Biochemist: How does a nanobody grip a surface made largely of glycine, alanine and serine, with so few large side chains to hold? That is the problem on this STAS domain-containing protein from Micromonospora.

The target is MSGLSITSVIRSTGVVVLVLRGSVGHADLAGFRDVLSDTLRARRPGRLEVDFAGVLDVDPAAAGPLAAAICAASSAATLVTVAHAPTVVGRELRLHGGGGLLV

The starting nanobody, numbered sequentially rather than by an antibody scheme, is QVQLVESGGALVQPGGSLRLSCAASGFTSPPLFSRWYRQAPGKEREWVAGMNSIMDVISYEDSVKGRFTISRDDARNTVYLQMNSLKPEDTAVYYCNVFRDEDYWGQGTQVTVSS

Folding the sequences together gives this model.
Amino acid sequence: MSGLSITSVIRSTGVVVLVLRGSVGHADLAGFRDVLSDTLRARRPGRLEVDFAGVLDVDPAAAGPLAAAICAASSAATLVTVAHAPTVVGRELRLHGGGGLLV
Amino acid sequence: QVQLVESGGALVQPGGSLRLSCAASGFTSPPLFSRWYRQAPGKEREWVAGMNSIMDVISYEDSVKGRFTISRDDARNTVYLQMNSLKPEDTAVYYCNVFRDEDYWGQGTQVTVSS
Repeated sequence: MSGLSITSVIRSTGVVVLVLRGSVGHADLAGFRDVLSDTLRARRPGRLEVDFAGVLDVDPAAAGPLAAAICAASSAATLVTVAHAPTVVGRELRLHGGGGLLV
Repeated sequence: QVQLVESGGALVQPGGSLRLSCAASGFTSPPLFSRWYRQAPGKEREWVAGMNSIMDVISYEDSVKGRFTISRDDARNTVYLQMNSLKPEDTAVYYCNVFRDEDYWGQGTQVTVSS
């Protein structure tokens, strides 16, 4: 069973990057939300980037909840952005009002 | 070239007010994410106020809530920080930050609140 692996790195600029690898299904949503919330609380970064470059596929049923979690995490103190978004994730971000989070 | 220029910092008495401006130039469209930070001598830089127009959210650090107001003028491509009821602990260099394709920072403006 393939699953989602998440690793955090910090760029020299202070940007926290969550590097996603593997596949995203419905079962991965809770873990993703937890890592996102824990990272934001622990580091309080000015910007957090969710990087999908290593993601092989995203279950379409998970894309909406995934996009919603990203939008909800993007605040006035921390901008949450998305790099290398799969098409289905980009579409769902736009539907949730978060199209401007795509980099 | 993209530039952010802060202005409006001054010496004021406790209880006074100041309005800081952050004029953005070189952008092709108004920035949709902007923040104010401050750094007092010997301390880490801290977030003060932010405006995320992508997600339509404005918020403030607890110690400035009710006293400070962030706003923007899209026609002038300028972000403001209205600071009321100033206290000595508000003394700091105030920095403007905006995000477009990357983070941009101003050079800062000094605010000193002293009797």

Structural biologist: All structures and binding outcomes here are computed, and none is measured. In the starting design, our reference, the nanobody's CDR1, CDR2 and framework Trp47 gather around the target loop from Ser74 to Thr78. CDR2 also reaches a helical patch, and CDR3 lies against the target's strands.

Biochemist: What does p.Ile58Ala do in the nanobody's CDR2?

Structural biologist: It underperforms in silico by a wide margin, with no reliable binding pose. Ile58 only grazes target Ala76, so contacts explain little. Its bulk may support CDR2 itself.

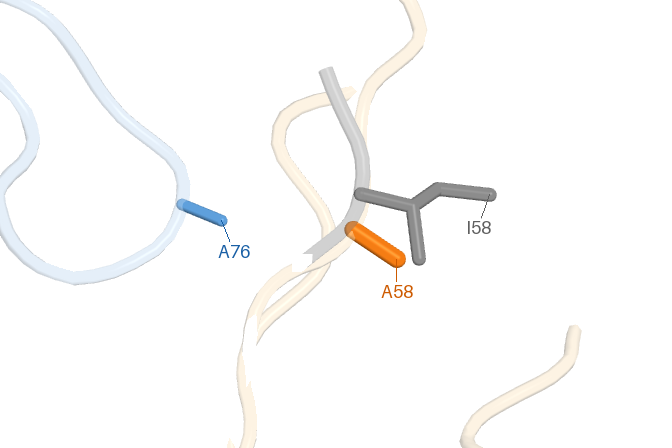
The site of p.Ile58Ala beside target Ala76, with the old side chain gray, the new one orange and target residues blue. Each close-up shows one of several predicted models, with close polar atoms joined by dashes; some don't hold up in repeat predictions, and the text doesn't count them.

Biochemist: And p.Leu32Pro + p.Ile54Leu?

Structural biologist: This variant badly underperforms in silico and finds no settled placement. Leu32 in CDR1 has no consistent contact, while Ile54 in CDR2 rests on target Gly100 and Leu101. Proline restricts the backbone and leucine moves a branch point; either could be responsible.

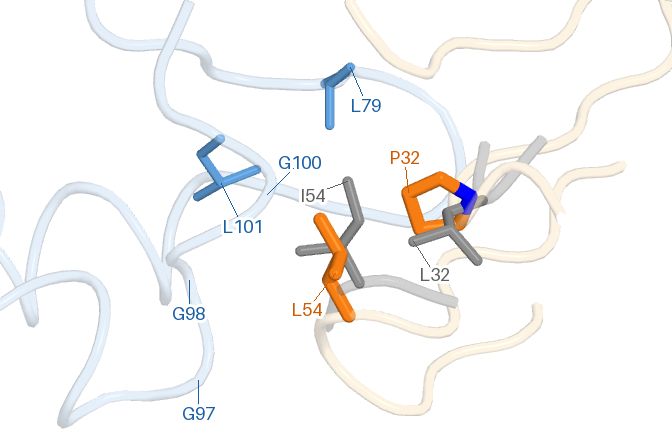
The sites of p.Leu32Pro + p.Ile54Leu, with target Leu79, Gly100 and Leu101.

Biochemist: What about p.Ile58Val + p.Ser59Thr?

Structural biologist: The pair underperforms sharply in silico, leaving the pose uncertain. Both original CDR2 residues brush target Ala76, and Ser59 also skims Ala77. Shortening Ile58 again accompanies a loss, although the threonine could contribute.

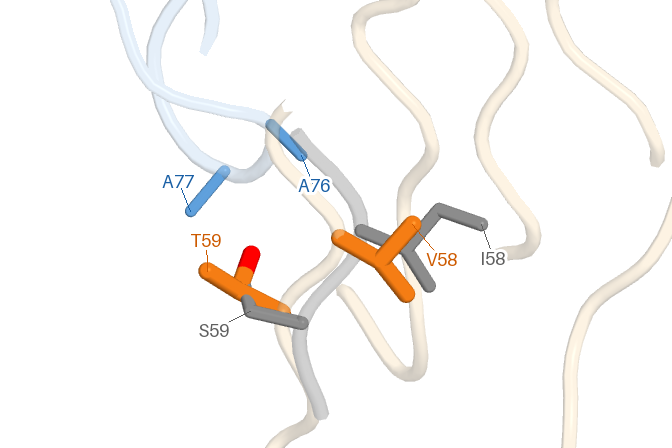
The sites of p.Ile58Val + p.Ser59Thr near target Ala76 and Ala77.

Biochemist: How does p.Phe33Val + p.Asn52Leu fare?

Structural biologist: It heavily underperforms in silico, and no dependable complex emerges. Phe33 in CDR1 covers target Ala76, Thr78 and Leu79, while Asn52 in CDR2 hydrogen-bonds to Ser74 and the Ser75 backbone. The variant gives up both a broad ring and a polar amide, so I cannot apportion the loss.

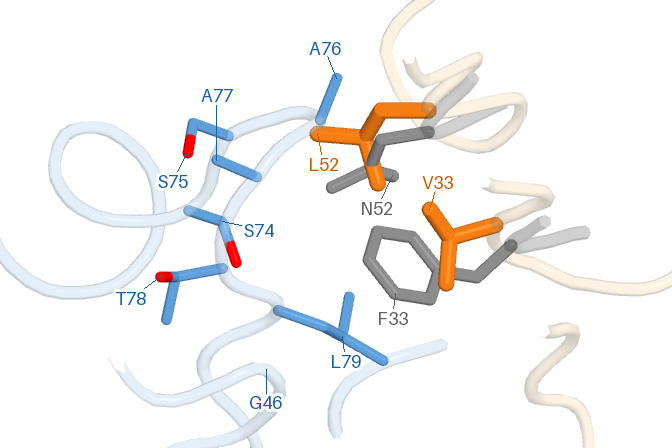
The sites of p.Phe33Val + p.Asn52Leu along target residues Ser74 to Leu79.

Biochemist: Take p.Phe33Leu + p.Gly50Arg.

Structural biologist: In silico it underperforms by far, without a credible pose. Leucine stays hydrophobic but lacks the flat face Phe33 offers the target loop. Gly50 in CDR2 just reaches target Ala76, and arginine may not fit there. Neither effect is isolated.

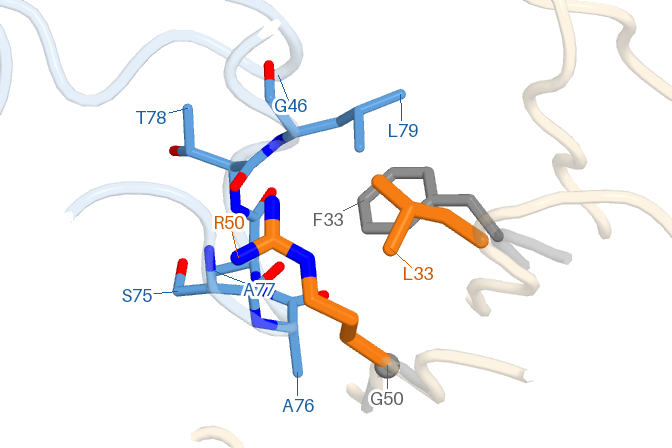
The p.Phe33Leu + p.Gly50Arg variant laid onto the reference pose, near target Ala76, Thr78 and Leu79.

Biochemist: What happens with p.Asn52Leu alone?

Structural biologist: It suffices to make the design greatly underperform in silico, with no trustworthy placement. Leucine is about the size of asparagine, but its side chain cannot hydrogen-bond to target Ser74 or the Ser75 backbone. I infer that filling the space is not enough here.

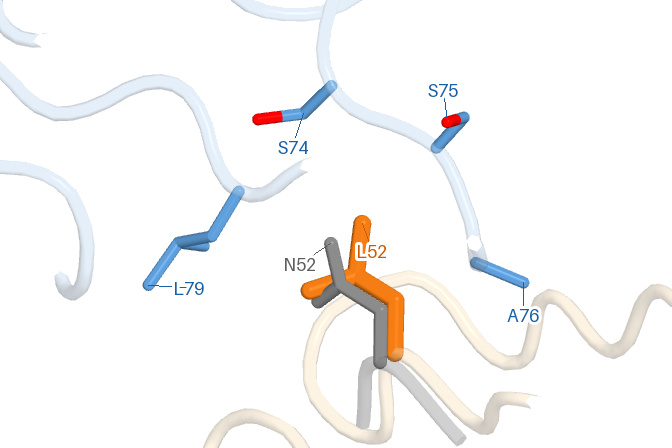
The site of p.Asn52Leu beside target Ser74 and Ser75.

Biochemist: And p.Met55Ile + p.Val57Lys, in CDR2?

Structural biologist: That variant underperforms in silico, plainly though less severely. Met55 lies against target Cys71 and Leu101, whereas Ile55 sits on Ser74 and Ser75. Val57 grazes Ala76, and Lys57 lightly touches Ala72 and Ser74 through Ala76. Trading a hydrophobic patch for serines may be the cost, but the lysine could share the blame.

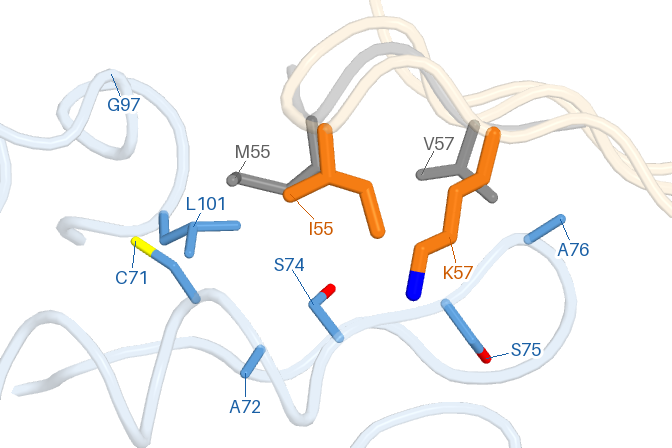
The sites of p.Met55Ile + p.Val57Lys, with target Cys71, Ser74, Ser75, Ala76 and Leu101.

Biochemist: What comes of p.Arg35Tyr + p.Ile54Gln?

Structural biologist: The combination underperforms steeply in silico, and its pose is unresolved. Arg35 in CDR1 hydrogen-bonds to the backbone of target Gly46 and Ala77, an arrangement tyrosine's lone hydroxyl is unlikely to reproduce. Glutamine also brings polarity to Ile54's contact with target Leu101. Both are plausible costs.

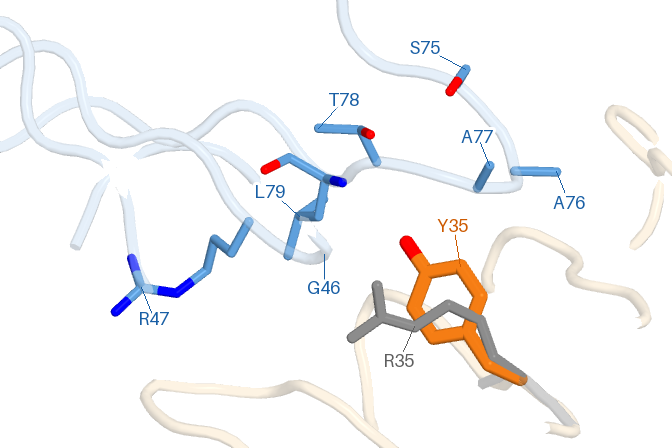
The p.Arg35Tyr edit laid onto the reference pose, near target Gly46 and Ala77.

Biochemist: How about p.Met55Arg + p.Asp103Phe?

Structural biologist: It underperforms in silico by a long way, with no convincing complex. Arginine puts a charge where Met55 meets target Cys71 and Leu101. Phenylalanine cannot make the salt bridge that CDR3's Asp103 forms with target Arg47. Their separate effects are unknown.

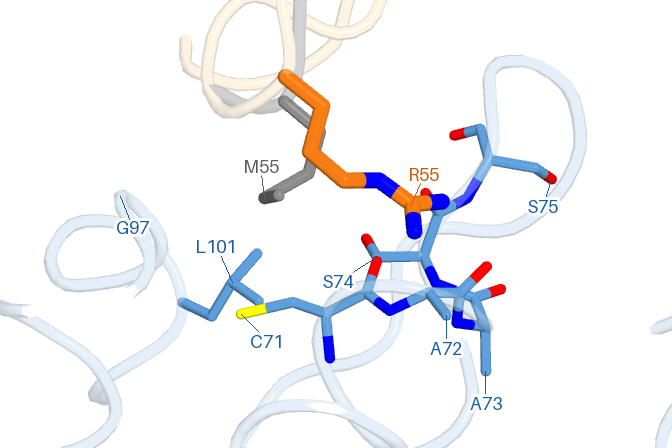
The p.Met55Arg edit laid onto the reference pose, near target Cys71 and Leu101.

Biochemist: What does p.Ile54Glu do?

Structural biologist: On its own it drastically underperforms in silico, and the nanobody has no clear position. Ile54's neighbours, target Gly100 and Leu101, offer no positive charge. A carboxylate there would probably shed water with little compensation.

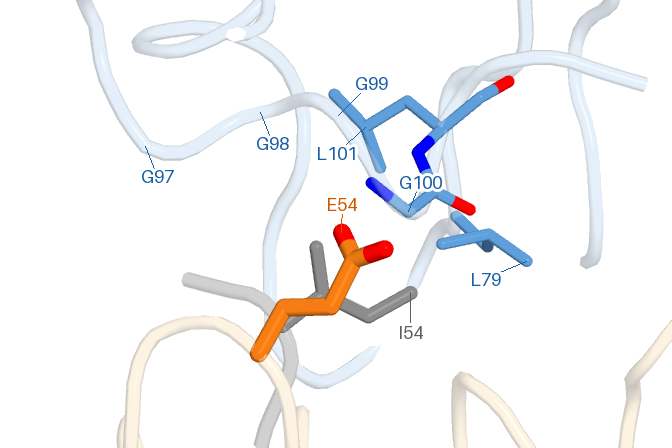
The p.Ile54Glu edit laid onto the reference pose, near target Gly100 and Leu101.

Biochemist: Consider p.Arg35Phe + p.Ile54Val.

Structural biologist: Together they underperform severely in silico and yield no reliable pose. Phenylalanine cannot donate Arg35's hydrogen bonds to the target backbone, and valine has less reach toward target Gly100 and Leu101. Since Arg35 changes too, this does not show that valine alone is harmful.

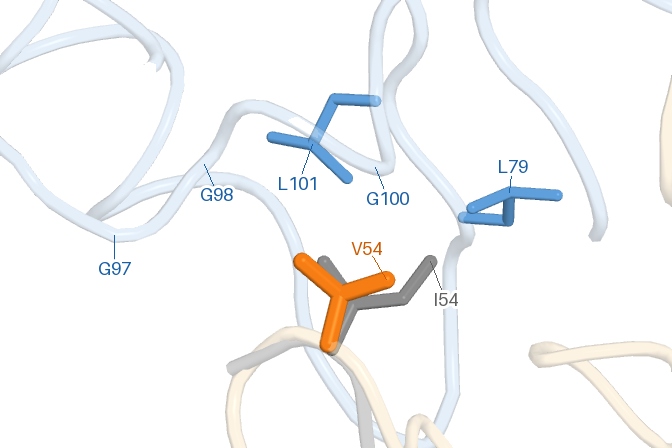
The site of p.Ile54Val, with target Leu79, Gly100 and Leu101.

Biochemist: And p.Met51Val + p.Phe99Gln?

Structural biologist: This one greatly underperforms in silico, its placement left in doubt. Met51 in CDR2 only skims target Ala76, but Phe99 in CDR3 lies across target Arg47, Leu79, Thr81 and Val103. I suspect the loss of that ring, without being able to clear the valine edit.

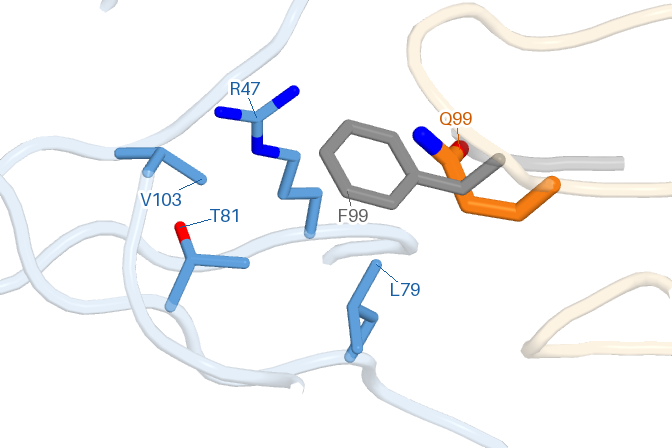
The site of p.Phe99Gln, with target Arg47, Leu79, Thr81 and Val103.

Biochemist: What of p.Phe33Tyr + p.Phe99Leu?

Structural biologist: In silico the variant badly underperforms, and no firm pose appears. Both original rings touch target Leu79. Tyrosine adds a hydroxyl that may be hard to accommodate against the loop, while leucine offers the strands less surface. Either might account for it.

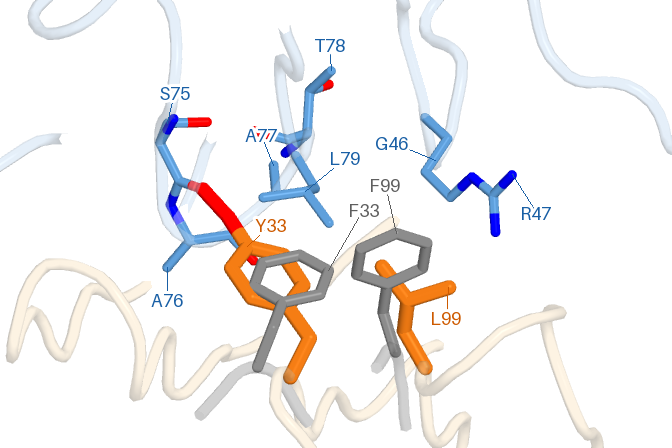
The sites of p.Phe33Tyr + p.Phe99Leu, with target Arg47, Ala76, Thr78 and Leu79.

Biochemist: How does p.Phe99Trp fare?

Structural biologist: It outperforms the reference in silico. Trp99 meets the same target residues as Phe99: Arg47, Leu79, Thr81 and Val103. The larger indole probably covers them more fully, which would fit the losses in variants carrying glutamine or leucine here. This edit is carried forward into the new reference.

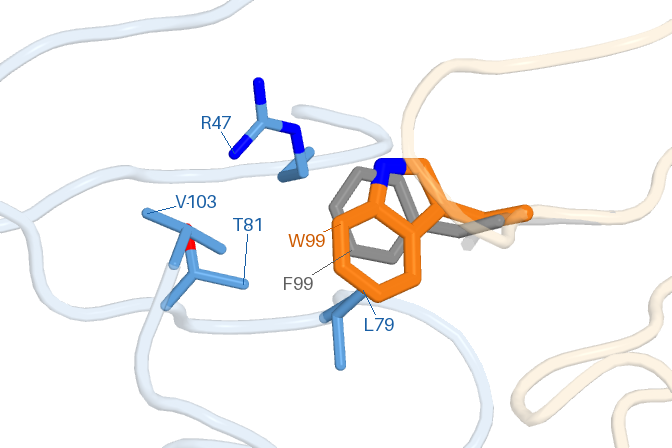
The site of p.Phe99Trp, with target Arg47, Leu79, Thr81 and Val103.

Biochemist: What does p.Met51Arg + p.Ser59Asp do on that background?

Structural biologist: The pair outperforms the Trp99 reference in silico. Both CDR2 positions merely brush target Ala76 before and after, so the contacts do not explain the gain, and neither edit can be credited alone. Both join Trp99 in the reference.

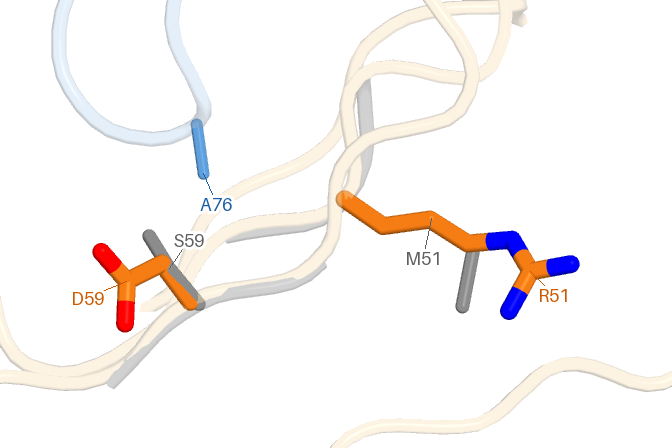
The sites of p.Met51Arg + p.Ser59Asp near target Ala76.

Biochemist: And p.Asn52Ser?

Structural biologist: It underperforms the updated reference in silico by a large margin. Asn52 hydrogen-bonds to target Ser74 and the Ser75 backbone, whereas Ser52 keeps no lasting contact. Serine is polar but probably too short. Taken with leucine, this suggests the position needs both reach and hydrogen bonding.

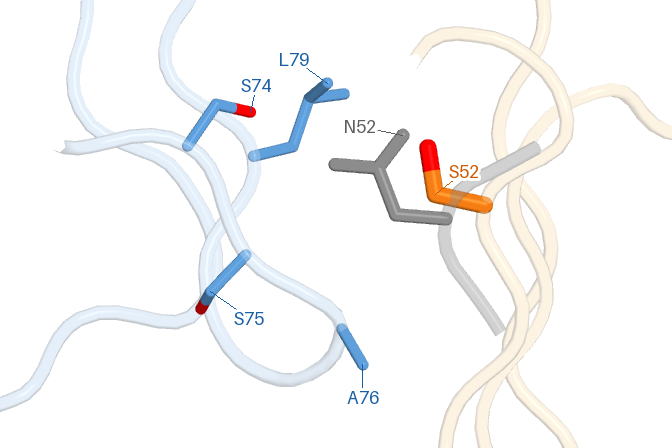
The site of p.Asn52Ser beside target Ser74 and Ser75.

Biochemist: What about p.Gly50Asp?

Structural biologist: That edit strongly underperforms in silico, leaving no dependable pose. Gly50 makes only glancing contact with target Ala76. As with the earlier arginine, a charged side chain may find too little room or no partner there.

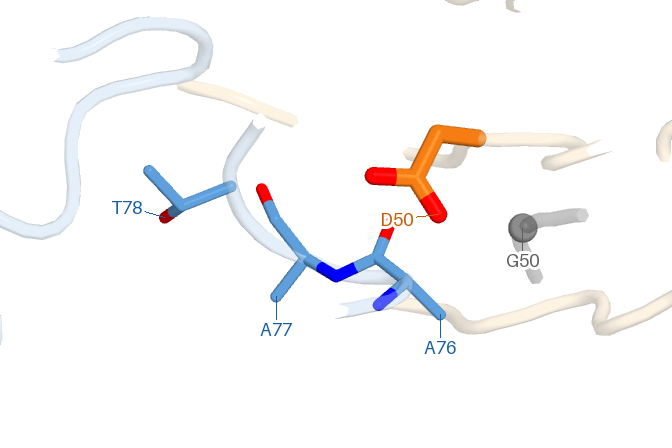
The site of p.Gly50Asp, with target Ala76, Ala77 and Thr78.

Biochemist: Which design is best overall?

Structural biologist: The one carrying p.Met51Arg + p.Ser59Asp + p.Phe99Trp. It far outperforms the starting design in silico, and its interface is predicted with confidence.

Its sequence is QVQLVESGGALVQPGGSLRLSCAASGFTSPPLFSRWYRQAPGKEREWVAGRNSIMDVIDYEDSVKGRFTISRDDARNTVYLQMNSLKPEDTAVYYCNVWRDEDYWGQGTQVTVSS

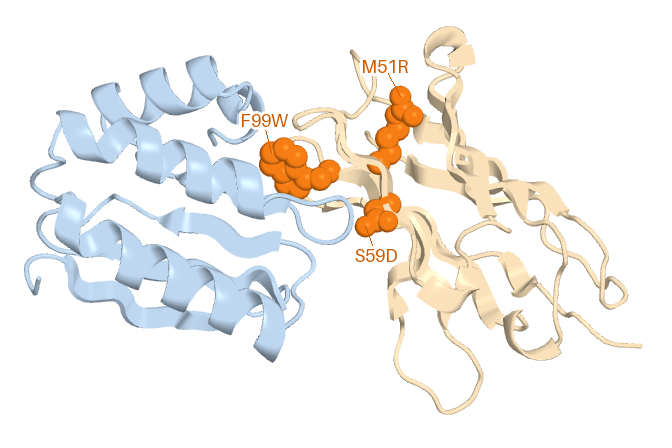
The final complex, with the target pale blue, the nanobody pale orange and the side chains of Arg51, Asp59 and Trp99 as orange spheres.

Biochemist: So what does this target want from a binder?

Structural biologist: The predictions favor hydrogen bonds to its exposed loops, flanked by hydrophobic cover. On the nanobody, Asn52 supplies an amide for target Ser74 and Ser75, and Arg35 reaches the backbone of Gly46 and Ala77. Phe33 covers target Ala76, Thr78 and Leu79. Framework Trp47 lies on target Ala76 and Ala77, and in the final model also hydrogen-bonds to the Ala76 backbone.

A large aromatic at nanobody position 99, preferably tryptophan, suits the target's strand patch. Nonpolar Ile54 and Met55 suit the helical patch around target Leu101. Arg51 and Asp59 are favored as a pair, for reasons the contacts leave open. Asp103's starting salt bridge is not among the final model's main contacts, so its importance is uncertain.

The evidence for keeping Phe33, Arg35 and Met55 comes only from paired edits. Single edits argue more directly against leucine or serine at 52, an acid at 50 or 54, and alanine at 58, even though Gly50 and Ile58 hardly meet the target.